The surface covered by the binder was a largely helical stretch, with adjoining loops, of a GYF domain-containing protein from Trypanosomatidae. It presented a mixture of charged, polar and hydrophobic side chains.

Target sequence: MKRARSPSADSTVSASAPSAASLSSTAVFDRSPSSSSSLSAVEENEEPTARPLLSILEPVLAQLKEGELFADALRRYSKENAAAFEALAQLHQEAMAQHEFVMMRMTREAILLRALEEARRTSTTLPHVWMMRWKAKPTVQHGPFTDDAIQQWGRDGYFGKKEAELRDINGVGKSWRPALSVAHGPCVA

Starting minibinder, 63 residues: SPSPAELALRERYADGPYRVYRRRLRGYTVEIRVPHGEPPAIIYSLDGEEVTEEEYWRRLRAR

A model of the two together, with the target as the first chain:
Amino acid sequence: MKRARSPSADSTVSASAPSAASLSSTAVFDRSPSSSSSLSAVEENEEPTARPLLSILEPVLAQLKEGELFADALRRYSKENAAAFEALAQLHQEAMAQHEFVMMRMTREAILLRALEEARRTSTTLPHVWMMRWKAKPTVQHGPFTDDAIQQWGRDGYFGKKEAELRDINGVGKSWRPALSVAHGPCVA
Amino acid sequence: SPSPAELALRERYADGPYRVYRRRLRGYTVEIRVPHGEPPAIIYSLDGEEVTEEEYWRRLRAR
Repeated sequence: MKRARSPSADSTVSASAPSAASLSSTAVFDRSPSSSSSLSAVEENEEPTARPLLSILEPVLAQLKEGELFADALRRYSKENAAAFEALAQLHQEAMAQHEFVMMRMTREAILLRALEEARRTSTTLPHVWMMRWKAKPTVQHGPFTDDAIQQWGRDGYFGKKEAELRDINGVGKSWRPALSVAHGPCVA
Repeated sequence: SPSPAELALRERYADGPYRVYRRRLRGYTVEIRVPHGEPPAIIYSLDGEEVTEEEYWRRLRAR
């Protein structure tokens, strides 16, 4: 029976591993970051060097779900992942302080439009952010995942055993493509 | 002693289930607090005083 459910238990092999584990980029403190005085003391007193707006928006787009408001993502991470909450709050602060860009009430799609305008203005491209589905269960989507995670899973051989499809939610077309057309498997030694 | 507004903030969120982003910035202790429950809220504070998002921005820009 091959049901391409993506529960982590379906296979102790890496095939079920791509569901989300690598995108939870930080798994650290569950409460206020400032409760953790040993690390916060230095960061609390430093104002970060100004950084390009796009470098702030790219990690935001990697964390937000389609249709989600930035505030909704903050609420979601406040319950689920203290380190991700702190990272998003920091990005919000930097966008406000350095670029007068207020995103708290913007959807992912509105933020994406601004990021695309900024990429065009600076002659750069946005990194891909992927949604994935197993072809056997196309009504269930997983993600978002960074391009680095997707490429690593391809090198680890995860896409060679089950047919997966990927969709770039930073892209214009947003069509589903075979995962192997995006992330190639390991090389033969 | 704390103002009535500060006491109300402390009573509303001091020990409740929430996350807080807190930093020292431009002479302020800045805070963004996000309660876990209802109603949904995002609370900005400067030096313990709850402020609107607009006032938070304005004071930080003015130093």

Nothing was measured; all structures and effects on binding were computed. Each step mutated the running best, initially the starting design, which could not be placed reliably on the target.

The first step made R23H in the binder's first strand, where Arg23 had no assignable partner. Taken alone, the variant was predicted to bind less tightly than the running best. Its placement was also uncertain, so no contact explained the decline.

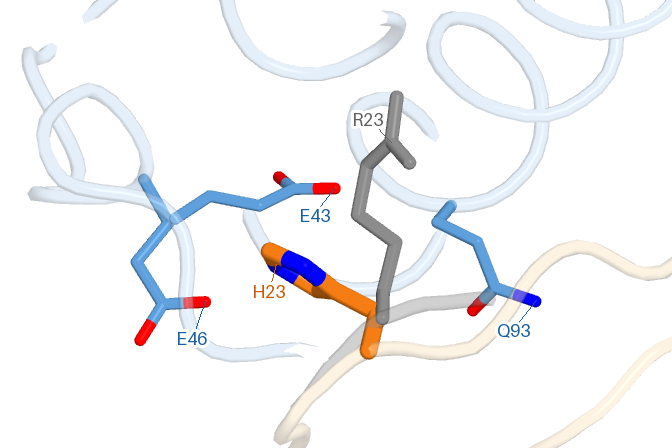
R23H near target Glu43, Glu46 and Gln93, with the old side chain gray, the new one orange and target residues blue. Each close-up shows one of several predicted models, with close polar atoms joined by dashes; only those that persist from model to model count as bonds in the text.

Y21V and T29D changed the first and second strands, again at residues without established contacts. When it came to this pair, predicted binding got worse. No dependable binding mode emerged to show whether removing the ring or adding the charge mattered.

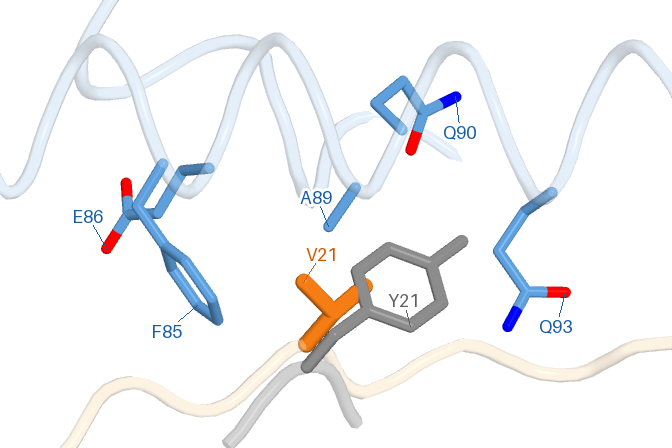
Y21V near target Phe85, Ala89 and Gln90.

Y21F and L25F replaced two first-strand residues, neither with known partners, by phenylalanine. The predicted affinity exceeded that of the running best, and both mutations were carried forward. The binder now took a defined position, with Phe21 against target Phe85, Ala89 and Gln90, and Phe25 against target Ala97. Nonpolar rings plausibly suited a helix face where small alanines left room, although their contributions were not separated.

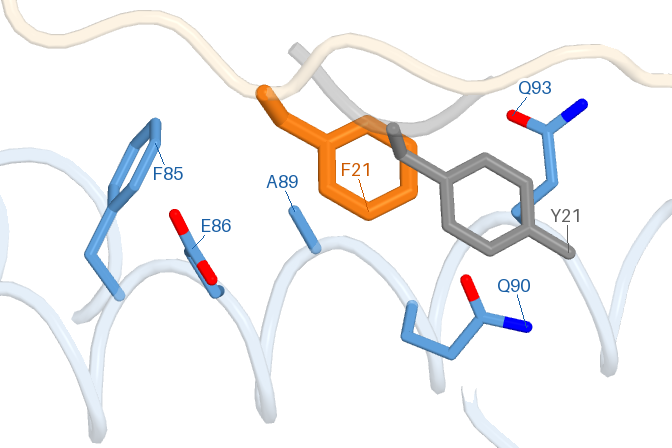
Y21F beside target Phe85, Ala89 and Gln90.

F21Y restored the hydroxyl to the ring beside target Phe85, while V34E replaced a second-strand valine touching target Leu74, Arg75, Ser78 and Phe85. Set against the running best, the variant was far inferior in predicted binding. It could no longer be placed with confidence, perhaps because both mutations brought polar groups, which are costly to strip of water, toward the target's Phe85.

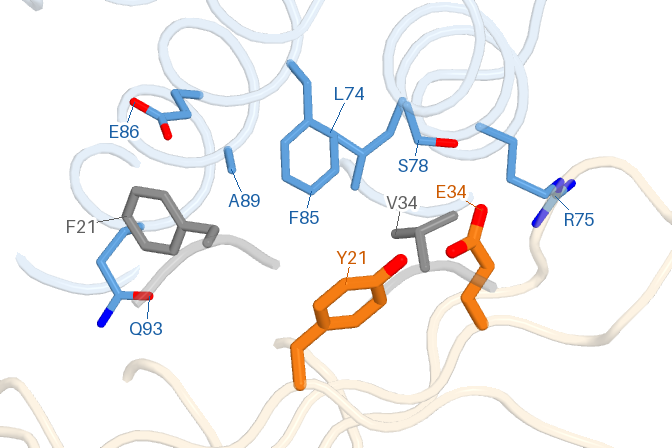
F21Y and V34E with target Leu74, Arg75, Phe85 and Ala89.

H36E and A41L altered binder loop residues. His36 had hydrogen-bonded to the backbone of target Ser78 and rested against Ser78 and Lys79, whereas Ala41 only grazed target Arg75. The computed outcome was a less stable complex. Its geometry was unresolved, but losing the histidine's hydrogen bond was one possible cause.

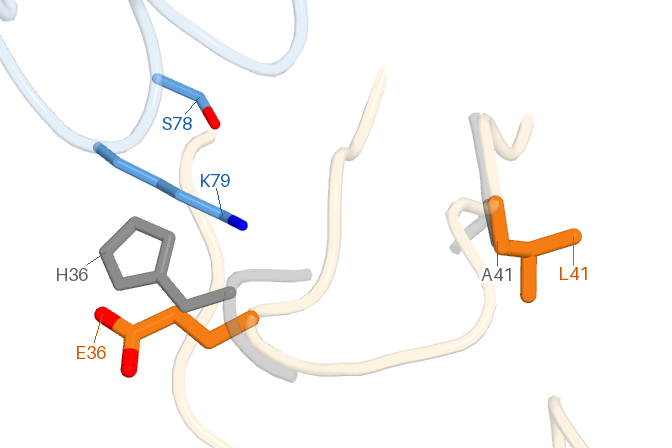
H36E and A41L with target Ser78 and Lys79.

F21R replaced the ring lying on target Phe85, Ala89 and Gln90, and V51L changed a loop residue with no persistent target contact. Taken together, they were expected to make binding much less tight. The model found no reliable arrangement, consistent with a charged side chain fitting poorly where the ring had packed.

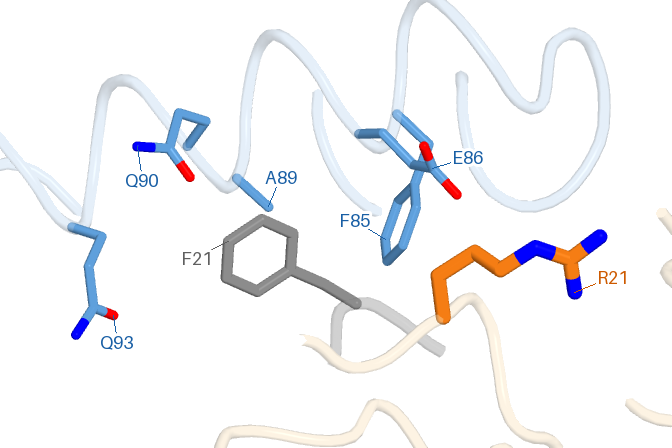
F21R beside target Phe85, Glu86 and Ala89.

V30N and Y44Q changed the second and third strands, where Val30 lightly touched target Gln93 and Tyr44 skimmed target His92 and Met104. Here, predicted binding got worse. Asn30 kept the marginal contact, Gln44 had no lasting partner, and binder Tyr56 lost its hydrogen bond to target Gln93. New contacts, including a salt bridge from binder Arg24 to target Glu44, apparently did not compensate.

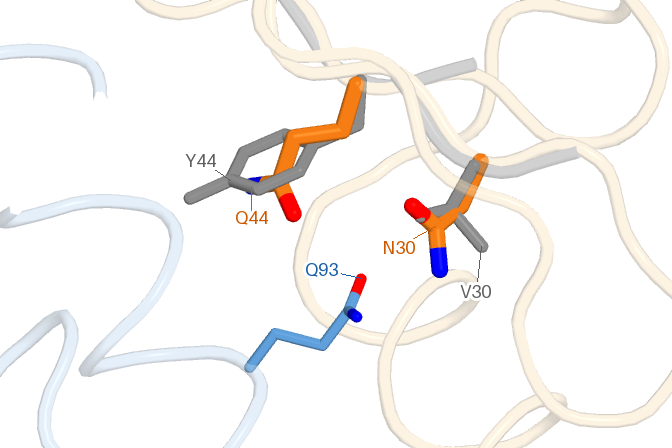
Y44Q and V30N with target Gln93.

R23L removed the arginine that formed a salt bridge with target Glu86. The predicted affinity trailed that of the running best by a wide margin, and the binder lost its defined position. This single mutation isolated the importance of Arg23, probably because leucine could not supply the charge pairing.

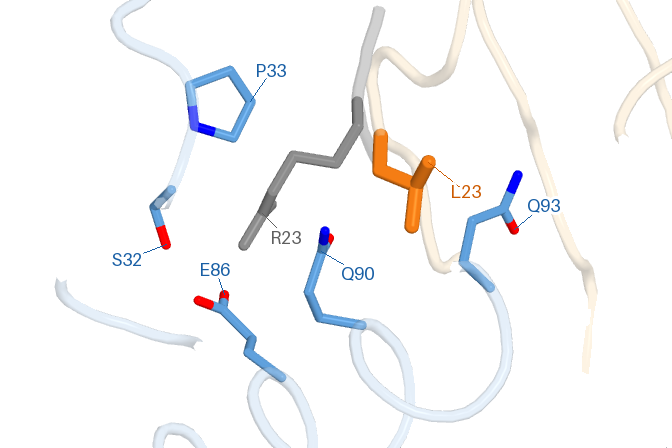
R23L near target Glu86, Gln90 and Gln93.

R19S and F25L altered both ends of the first strand's contact surface. Arg19 had hydrogen-bonded to the backbone of target Ser78 and lain against Ser78, Ala82 and Phe85, while Phe25 covered target Ala97. Compared with the running best, modelled binding was far inferior. New contacts could not be assigned, but either smaller side chain might have fallen short of its partners.

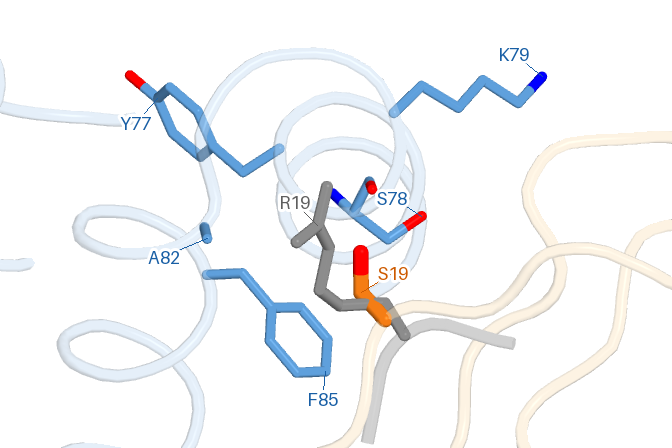
R19S near target Ser78, Ala82 and Phe85.

F21N replaced the ring on target Phe85, Ala89 and Gln90, while Y56T replaced a second-helix tyrosine that touched and hydrogen-bonded to target Gln93. The predicted outcome was a strongly destabilized complex, with no trustworthy geometry. Two small polar residues probably could not cover the surface that two rings had occupied.

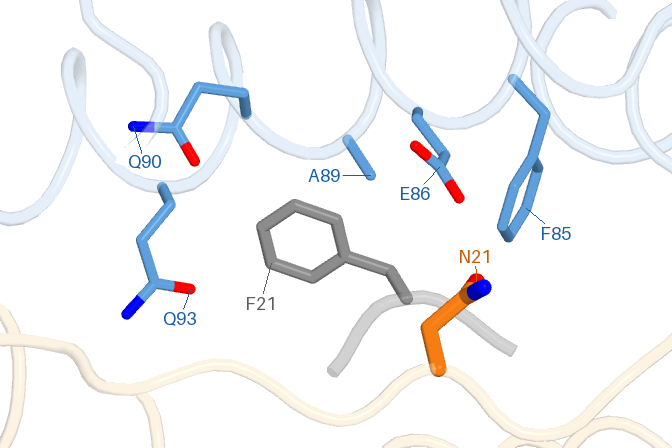
F21N with target Phe85, Ala89, Gln90 and Gln93.

L60R changed a second-helix leucine that only brushed target Gln93. Taken alone, the variant was predicted to bind far less tightly, and its placement became uncertain. So slight a contact did not explain the loss. Leucine may have supported the binder's own fold, or arginine may have been hard to accommodate near the interface.

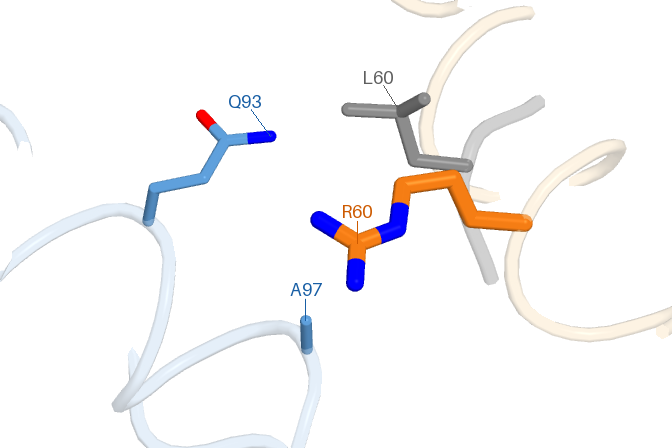
L60R near target Gln93 and Ala97.

G37D changed a loop glycine without a steady partner, and W57Q replaced a second-helix tryptophan lying on target His92 and Met96. With this pair, predicted binding got much better, and both mutations were kept. Asp37 formed a salt bridge with target Lys79, and Gln57 touched target Met96 and Val102. Binder His36 gained a hydrogen bond to target Ser78, and binder Glu38 took over from Pro40 against target Arg75, though it also approached the target's like-charged Asp72. An acidic loop plausibly suited this basic patch, but the gain could not be assigned to either mutation alone.

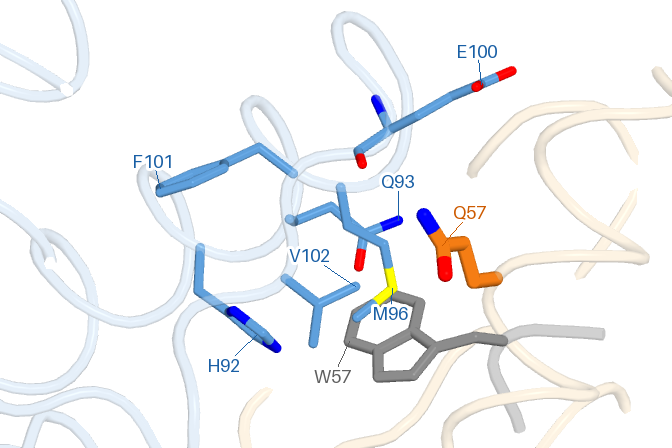
W57Q among target His92, Met96 and Val102.

D37E lengthened by one methylene the side chain paired with target Lys79. The predicted affinity exceeded that of the running best, and Glu37 was carried forward. Yet it made only glancing contact with target Arg75 and Lys79 in place of the salt bridge. Binder Arg26 also let go of target Ala97, and binder Val34 of target Ser78. The contacts did not account for the improvement.

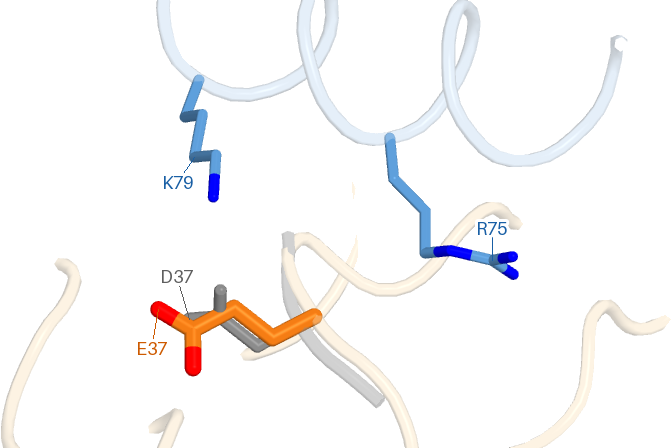
D37E near target Arg75 and Lys79.

R26D reversed the charge of a loop residue salt-bridged to target Glu47, and E53D shortened a second-helix residue resting on target Met96 and Val102. Set against the running best, the variant was far inferior in predicted binding. Asp26 now lay near the negative Glu47, while Asp53 paired with target Arg105. Despite some added packing, binder Tyr44 lost a hydrogen bond to target His92, and binder Arg61 a salt bridge to target Glu100. Repulsion and these losses probably outweighed the gains.

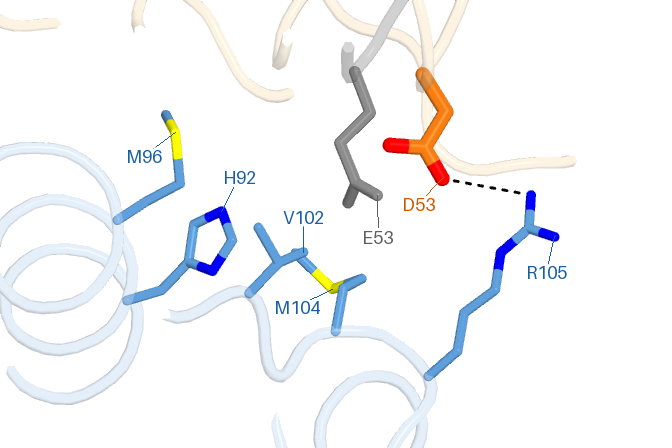
E53D near target Met96, Val102 and Arg105.

R19Y replaced the arginine on target Ser78, Ala82 and Phe85, and Y56Q the tyrosine on target Gln93 and Met96. The computed outcome was a much less stable complex, without a dependable arrangement. Both old residues had combined packing with a hydrogen bond, and their replacements may have lacked the shape to do the same.

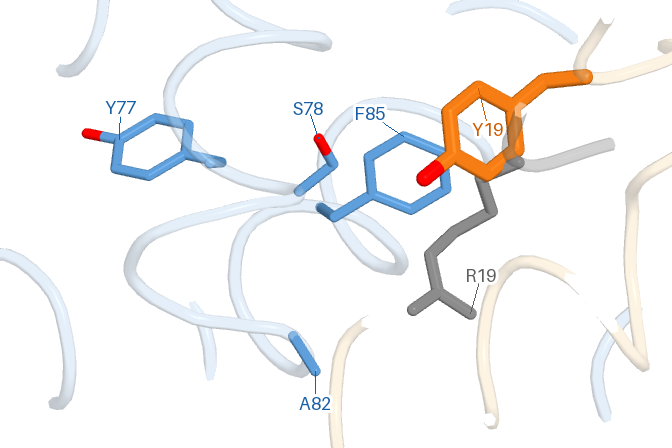
R19Y near target Tyr77, Ser78, Ala82 and Phe85.

F21A removed the ring touching target Phe85, Ala89, Gln90 and Gln93, while G27D changed a loop glycine with no regular target contact. Taken together, they were predicted to loosen binding greatly, and the binder could not be located reliably. Alanine probably left a gap, although aspartate might also have strained the loop.

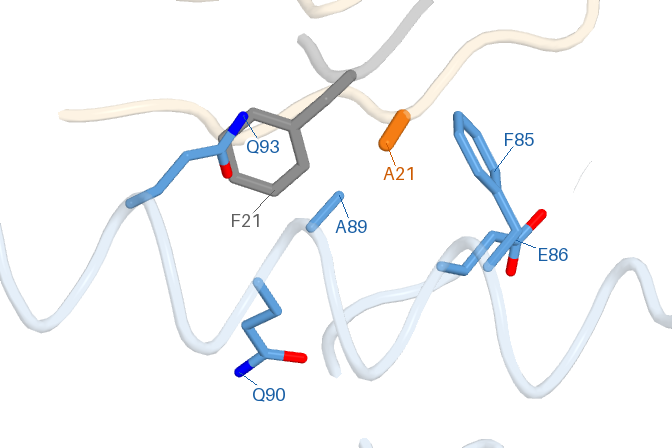
F21A beside target Phe85, Ala89, Gln90 and Gln93.

Y13E replaced a loop tyrosine against target Lys79, and E53I the glutamate on target Met96 and Val102. When it came to these mutations, predicted binding got worse. Glu13 found no steady partner and Ile53 retained only Met96, although binder Arg24 and Val34 gained contacts with target Val42 and Ser78, respectively. Lost packing was a plausible cause, and offering an acid to Lys79 did not ensure a salt bridge.

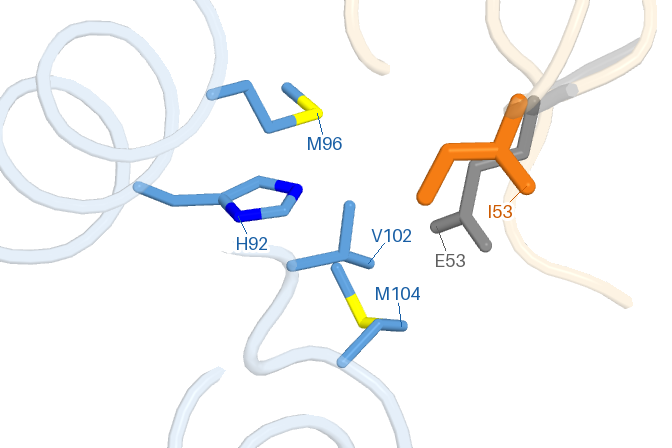
E53I near target His92, Met96, Val102 and Met104.

The best design overall carried Y21F, L25F, G37E and W57Q. It was predicted to bind far better than the start, through a confidently modelled interface.

Final sequence: SPSPAELALRERYADGPYRVFRRRFRGYTVEIRVPHEEPPAIIYSLDGEEVTEEEYQRRLRAR

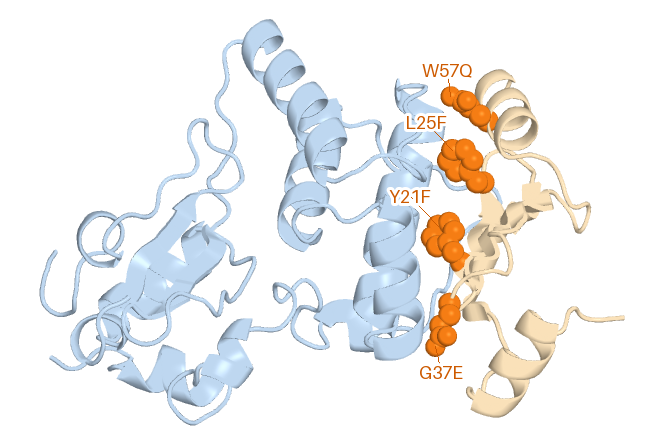
The final complex, with the target pale blue, the binder pale orange and side chains differing from the start as orange spheres.

The predictions favored a nonpolar center on the binder, with Phe21 over target Phe85 and Ala89, Phe25 on Ala97, and Val34 against Leu74 and Phe85. Designs with Phe21 outperformed those with any alternative tried there, though always alongside a second mutation. Around this center they favored binder arginines, with Arg23 paired to target Glu86, Arg26 to Glu47, and Arg19 reaching the Ser78 backbone. Of these, only Arg23 was tested alone.

At the target's basic Arg75 and Lys79, the preferred binder offered Tyr13, a hydrogen-bonding His36 and an acidic loop, with glutamate better than aspartate at position 37. At the other end, binder Tyr44 and Tyr56 hydrogen-bonded to target His92 and Gln93, the long polar Glu53 and Gln57 lay on target Met96, and Arg61 paired with target Glu100. The predictions argued against shrinking the central rings or making them polar, removing the contacting arginines, facing target Glu47 with an acid, and replacing binder Leu60 with arginine, however little of the target that leucine touched.